Q: Which surface of the target does this binder cover?

A: The target is coenzyme PQQ synthesis protein D from Sulfuracidifex. The 75-residue minibinder covers a mostly helical face, with nonpolar side chains, several glutamates and adjoining loops. All structures and outcomes here are computed predictions, not assay measurements.

Q: The target sequence is: MDFNEMKERKPSKKGEFLDMAEDGQNFIIKLSDDKVFEVHPVAYYVWSLCDGNTSVETIVDKIEEEIKKEPEGSQSEITKDQLIEPVVTILNELEKASLIMF

The starting binder is: MSEEEFRRRLEEAKRRMRAAIERIRERHGGRLTPEAAVEFLLGYPIPGVPPETPEGIRALALAALRLWVEAARRQ

Is L41E+L42R+I57V+L65I tolerated without loss of affinity?

A: No, predicted affinity falls sharply. Binder L41 loses its backbone hydrogen bond to target H40 and its packing against V42 and P86, and the new glutamate sits near like-charged target E93. Binder R42 forms a salt bridge with E93 but gives up target A43 and I90. Putting charges on this nonpolar patch probably costs more than the conservative swaps do.

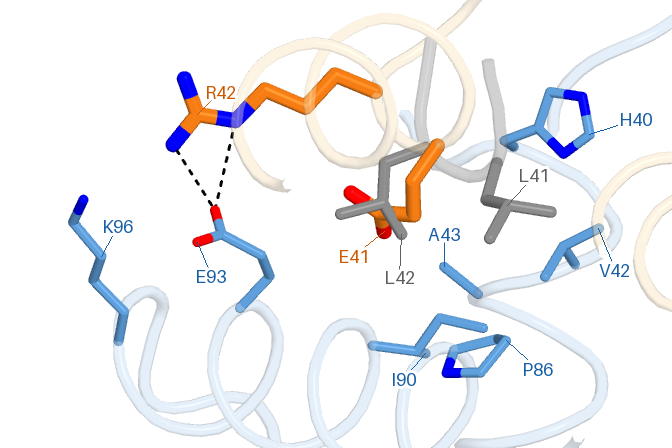
L41E and L42R are shown near target H40, V42, I90 and E93, with old side chains gray, new ones orange and target residues blue. The close-ups each come from a single predicted structure, whose polar contacts are dashed; a bond that most other predictions lack is treated as absent in the text.

Q: What does R66K do to binding strength?

A: Predicted strength is about the same, so the start remains the running best. Lysine keeps target I78 but loses I67 and the E72 salt bridge. Binder K14 also loses its bridge to E72, suggesting that neither pairing is essential.

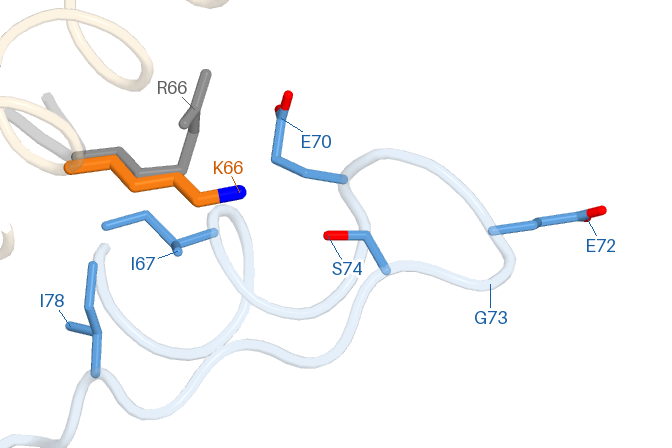
R66K is shown with target I67, E72 and I78.

Q: How would you characterise the impact of G43I on the bound state?

A: The modelled complex is stabilised, and this becomes the running best. Both residues only graze target H40, and binder L41 loses contact with target P86, so the contacts do not explain the gain. Replacing a flexible glycine may steady the binder's second helix.

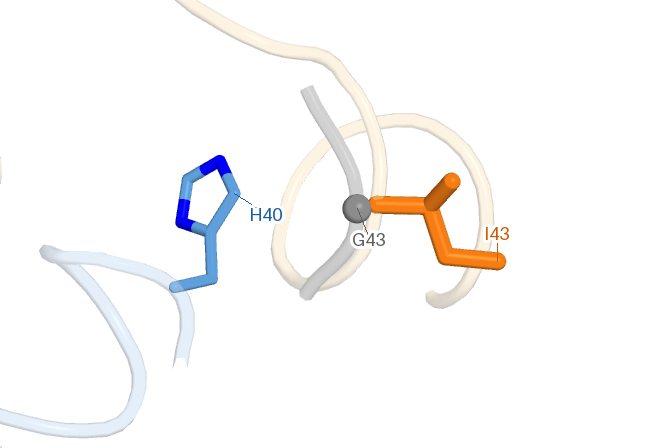
G43I is shown beside target H40.

Q: How would binding shift with L41F+I57V+L65Q+E70I?

A: It is expected to weaken greatly, and no reliable bound arrangement emerges. Binder L41 and L65 both rest on target V42 in the running best, where a bulky ring and a polar amide may fit poorly. Isoleucine also cannot make binder E70's hydrogen bond to target S76.

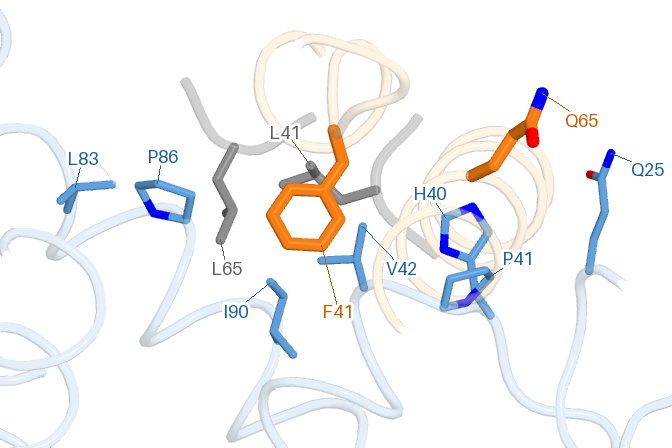
L41F and L65Q are laid onto the earlier pose near target H40, V42 and P86.

Q: With R18Q+L41N+I46L+R73Q, is binding tightened or loosened?

A: Much loosened, by the prediction. Binder N41 keeps the backbone bond to target H40 but leaves V42. Binder Q73 trades a salt bridge with target E77 for a hydrogen bond to Q82. These losses apparently outweigh binder L46's added packing against target H40 and P41.

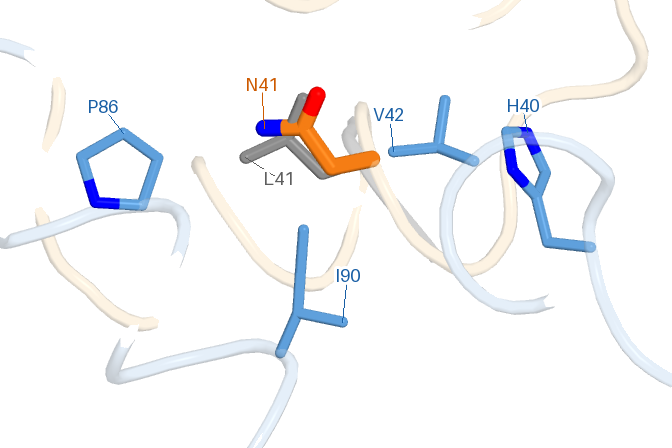
L41N is shown with target H40, V42, P86 and I90.

Q: Is P51L tolerated?

A: Yes, with predicted affinity roughly unchanged. The binder's loop proline lies against target M20, G24 and Q25, whereas leucine finds no lasting partner. Binder L41 regains target P86, perhaps compensating. The swap is not kept.

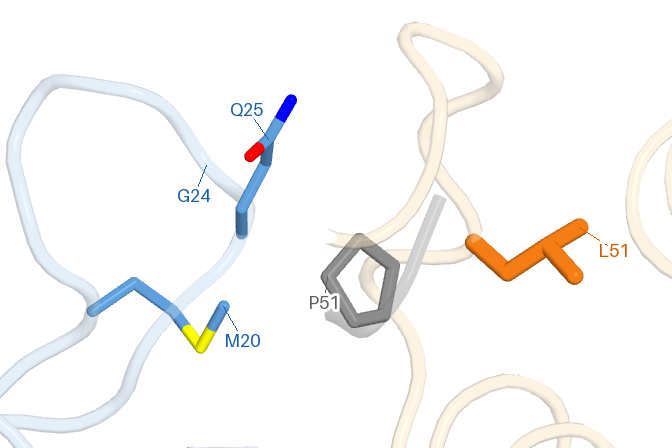
P51L is shown near target M20, G24 and Q25.

Q: Identify the impact of K14Y+F40Q+L42A+A61S on binding strength.

A: Computed strength decreases steeply, with no dependable placement on the target. Alanine probably cannot fill binder L42's place against target A43 and I90, and serine brings a hydroxyl to where binder A61 meets target V42 and Y45. K14Y also removes the charge that pairs with target E72.

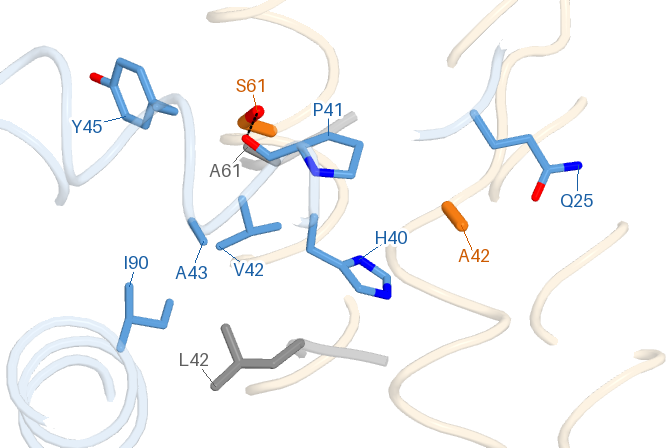
A61S and L42A are shown with target V42, A43, Y45 and I90.

Q: What happens to the bound state with F40W+L41P+R58P+L65A?

A: It is strongly destabilised in the model, and its geometry is uncertain. Prolines probably disrupt the binder's second and third helices, while alanine removes most of the side chain that binder L65 lays against target V42.

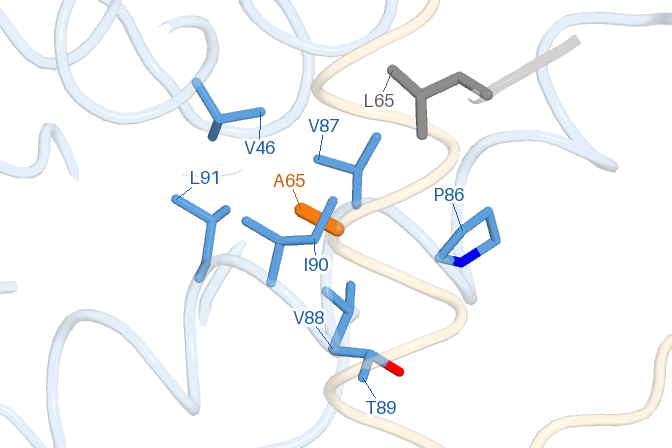
L65A is laid onto the earlier pose near target V46, P86 and I90.

Q: How would binding shift if the binder took on L41M+I43L+P45L+L65W?

A: It is predicted to weaken greatly, with no trustworthy new contacts to read. All four swaps are nonpolar, so greasiness alone seems insufficient. Shape probably matters where the two binder leucines meet target V42.

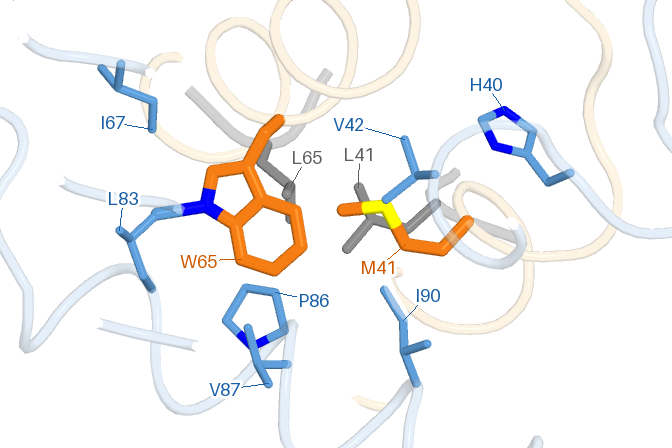
L65W and L41M are shown with target H40, V42, L83 and I90.

Q: Does E11R+R58K+V69A tighten or loosen binding?

A: It tightens in the prediction, making this the running best. E11R removes a likely repulsion from target E72. Binder K58 packs against target Y45 and bridges to E66, both of which the arginine only brushes in the preceding design. The smaller A69 keeps target I78 and Q82 but loses L83. It may let the helices settle closer, since binder L41 gains target P86 and I90 and binder L65 gains target I63, but no swap can be credited alone.

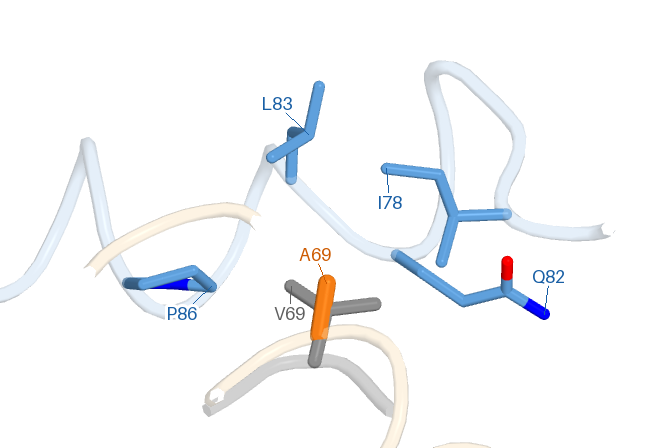
V69A is shown with target I78, Q82, L83 and P86.

Q: Can the binder take V38N+E52M+I57W+L65W without losing affinity?

A: No, much of the predicted affinity is lost, along with any convincing docking. Binder I57 fits against target F27 and Y44, and binder L65 against target V42 and I63. Tryptophans plausibly overfill both sites.

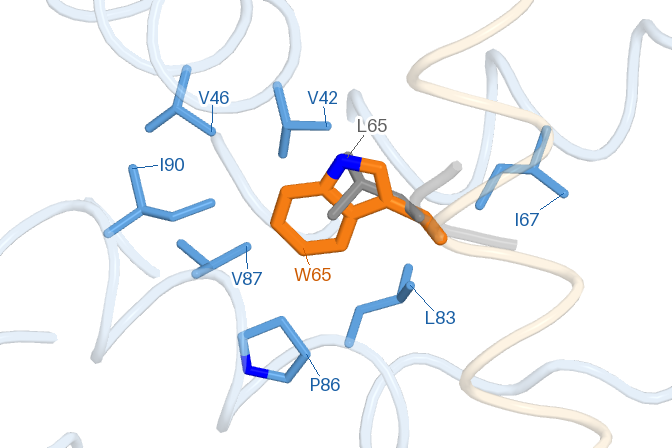
L65W is shown with target V42, V46, I67 and L83.

Q: How does I43M+P45F+I57K+L65Y affect binding strength?

A: Computed strength drops heavily, and the binder's position is unresolved. Lysine brings a charge toward target F27 and Y44, while tyrosine puts another large ring in place of binder L65. Either could be responsible.

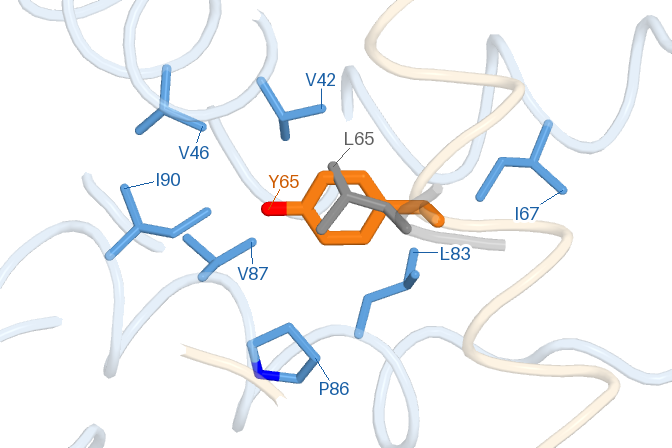
L65Y is shown with target V42, V46, I67 and L83.

Q: How would you characterise the bound state with I43N+P51L+L62V?

A: Its predicted stability is essentially unaltered, so the running best stays. Binder V62 retains leucine's partners, target Y45, E66 and I67. Binder N43 still only skims target H40, and L51 adds target F27 without evident net benefit.

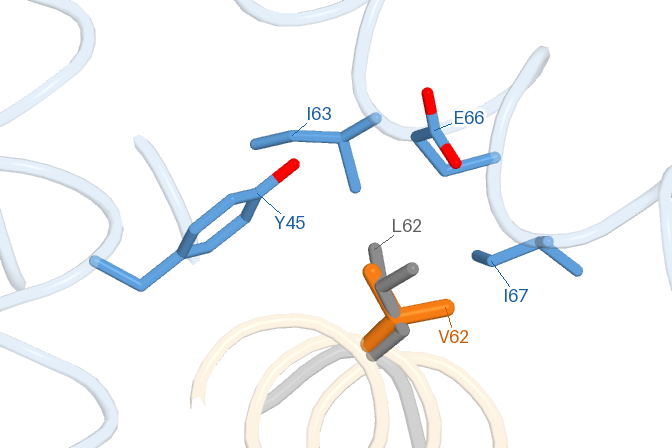
L62V is shown with target Y45, I63, E66 and I67.

Q: Which way would binding move with P45E+L62F+R66Y?

A: It is expected to weaken markedly. Binder E45 approaches like-charged target D23. The rings touch more target residues, but binder position 66 loses its bridge to target E72, binder E70 loses target S76 and I78, and binder R73 loses a hydrogen bond to target E77's backbone. The added bulk may displace these neighbours.

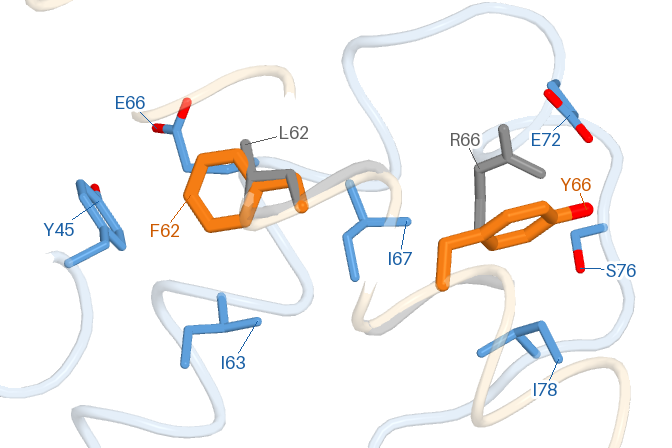
R66Y and L62F are shown with target Y45, I63, I67 and E72.

Q: With P47K+I57V+A59K, is binding tighter or looser?

A: Tighter, as modelled, and this candidate becomes the running best. Binder V57 keeps target F27 but releases Y44, binder K47 just reaches target Q25, and K59 has no steady partner. Binder L41 picks up target V42. Added positive charge may suit this acidic surface, though the direct contacts explain little.

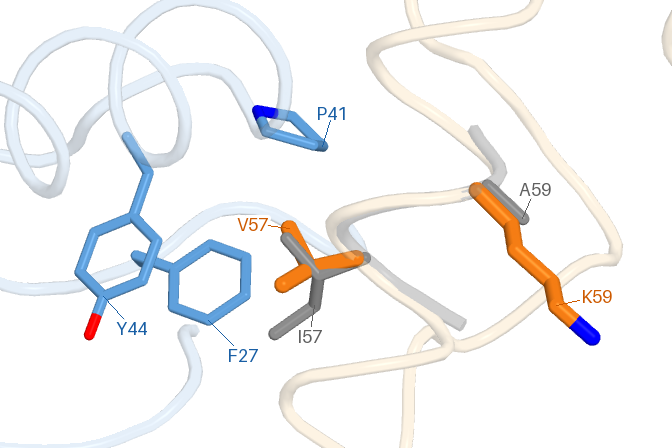
I57V and A59K are shown with target F27, P41 and Y44.

Q: Is P51L+G56H+K58R+R66E tolerated without loss of affinity?

A: Yes, and predicted affinity even improves, so all four are carried forward. The restored binder R58 bridges to both target E66 and E70, and binder K59 now meets target E70. Binder E66 gives up the bridge to target E72 but keeps I67 and takes over the hydrogen bond to target S76 from binder E70. Binder L51 touches only target F27, and H56 makes no lasting contact. The rearranged polar contacts may account for the gain.

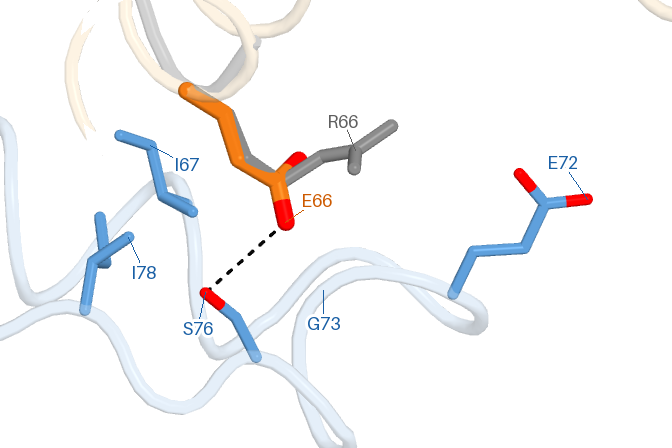
R66E is shown with target I67, E72, S76 and I78.

Q: Identify the effect of P45L+K47L+E66M on binding strength.

A: Predicted strength decreases. Methionine lies against target I67 and E72 but loses the hydrogen bond to S76. The binder's loop also withdraws from target Q25 and loses packing against H40 and F27. Contacts gained elsewhere apparently do not compensate.

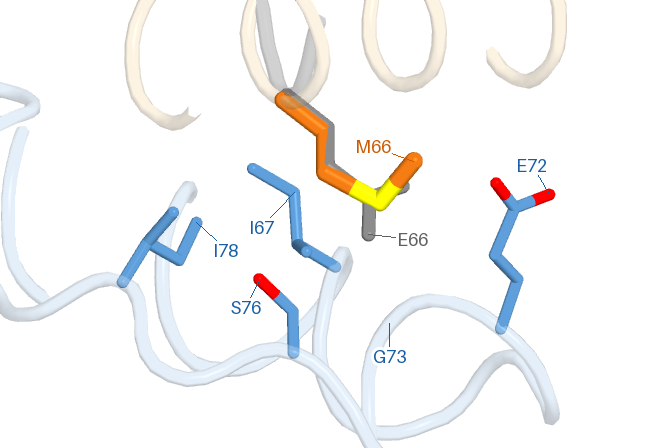
E66M is shown with target I67, E72 and S76.

Q: What is the impact of V38N on the bound state?

A: Its modelled stability is about the same, and the swap is not kept. Valine rests against target E93, while asparagine only brushes T89 and E93, suggesting that this contact contributes little.

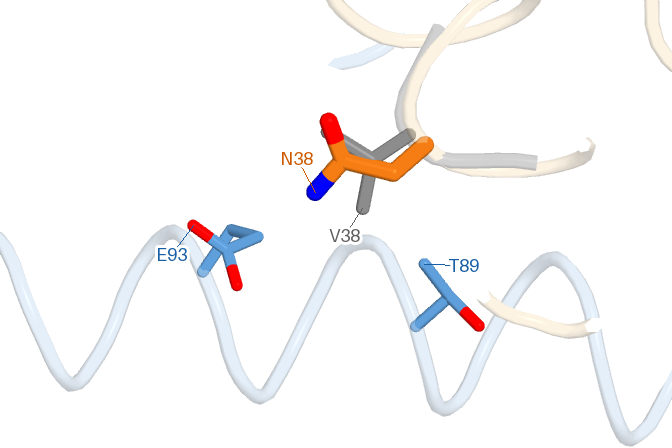
V38N is shown beside target T89 and E93.

Q: Which design is best overall?

A: The one carrying E11R+G43I+P47K+P51L+G56H+I57V+A59K+R66E+V69A. It is predicted to bind far better than the start, with a confidently modelled interface.

Its sequence is: MSEEEFRRRLREAKRRMRAAIERIRERHGGRLTPEAAVEFLLIYPIKGVPLETPEHVRKLALAALELWAEAARRQ

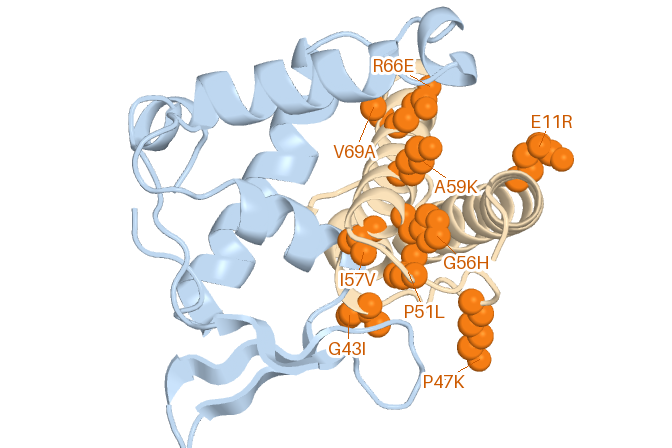
The final complex is shown with the target pale blue, the binder pale orange and side chains that differ from the start as orange spheres.

Q: What does this target want from a binder?

A: The predictions favor a nonpolar centre of modest size: binder L41 against target P86 and I90, L42 against A43, A61 against V42 and Y45, and L65 against V42 and I63. Every candidate replacing binder L41, L42 or L65 fares far worse, though always alongside other swaps. Binder L41 and Y44 also make backbone hydrogen bonds to target H40. Nearby, smaller side chains are accommodated, with valine at binder 57 or 62 and alanine at 69.

Around that centre, they favor positive side chains facing the target's glutamates: binder K14 to E72, R58 to E66 and E70, and R73 to E77. At binder 66, a glutamate that hydrogen-bonds to target S76 is part of the best design. They argue against charges or large rings at the central leucines, prolines within the contacting helices, and an acid near target D23. Binder P45 is worth keeping too, since every candidate replacing it loses ground, although none isolates its effect.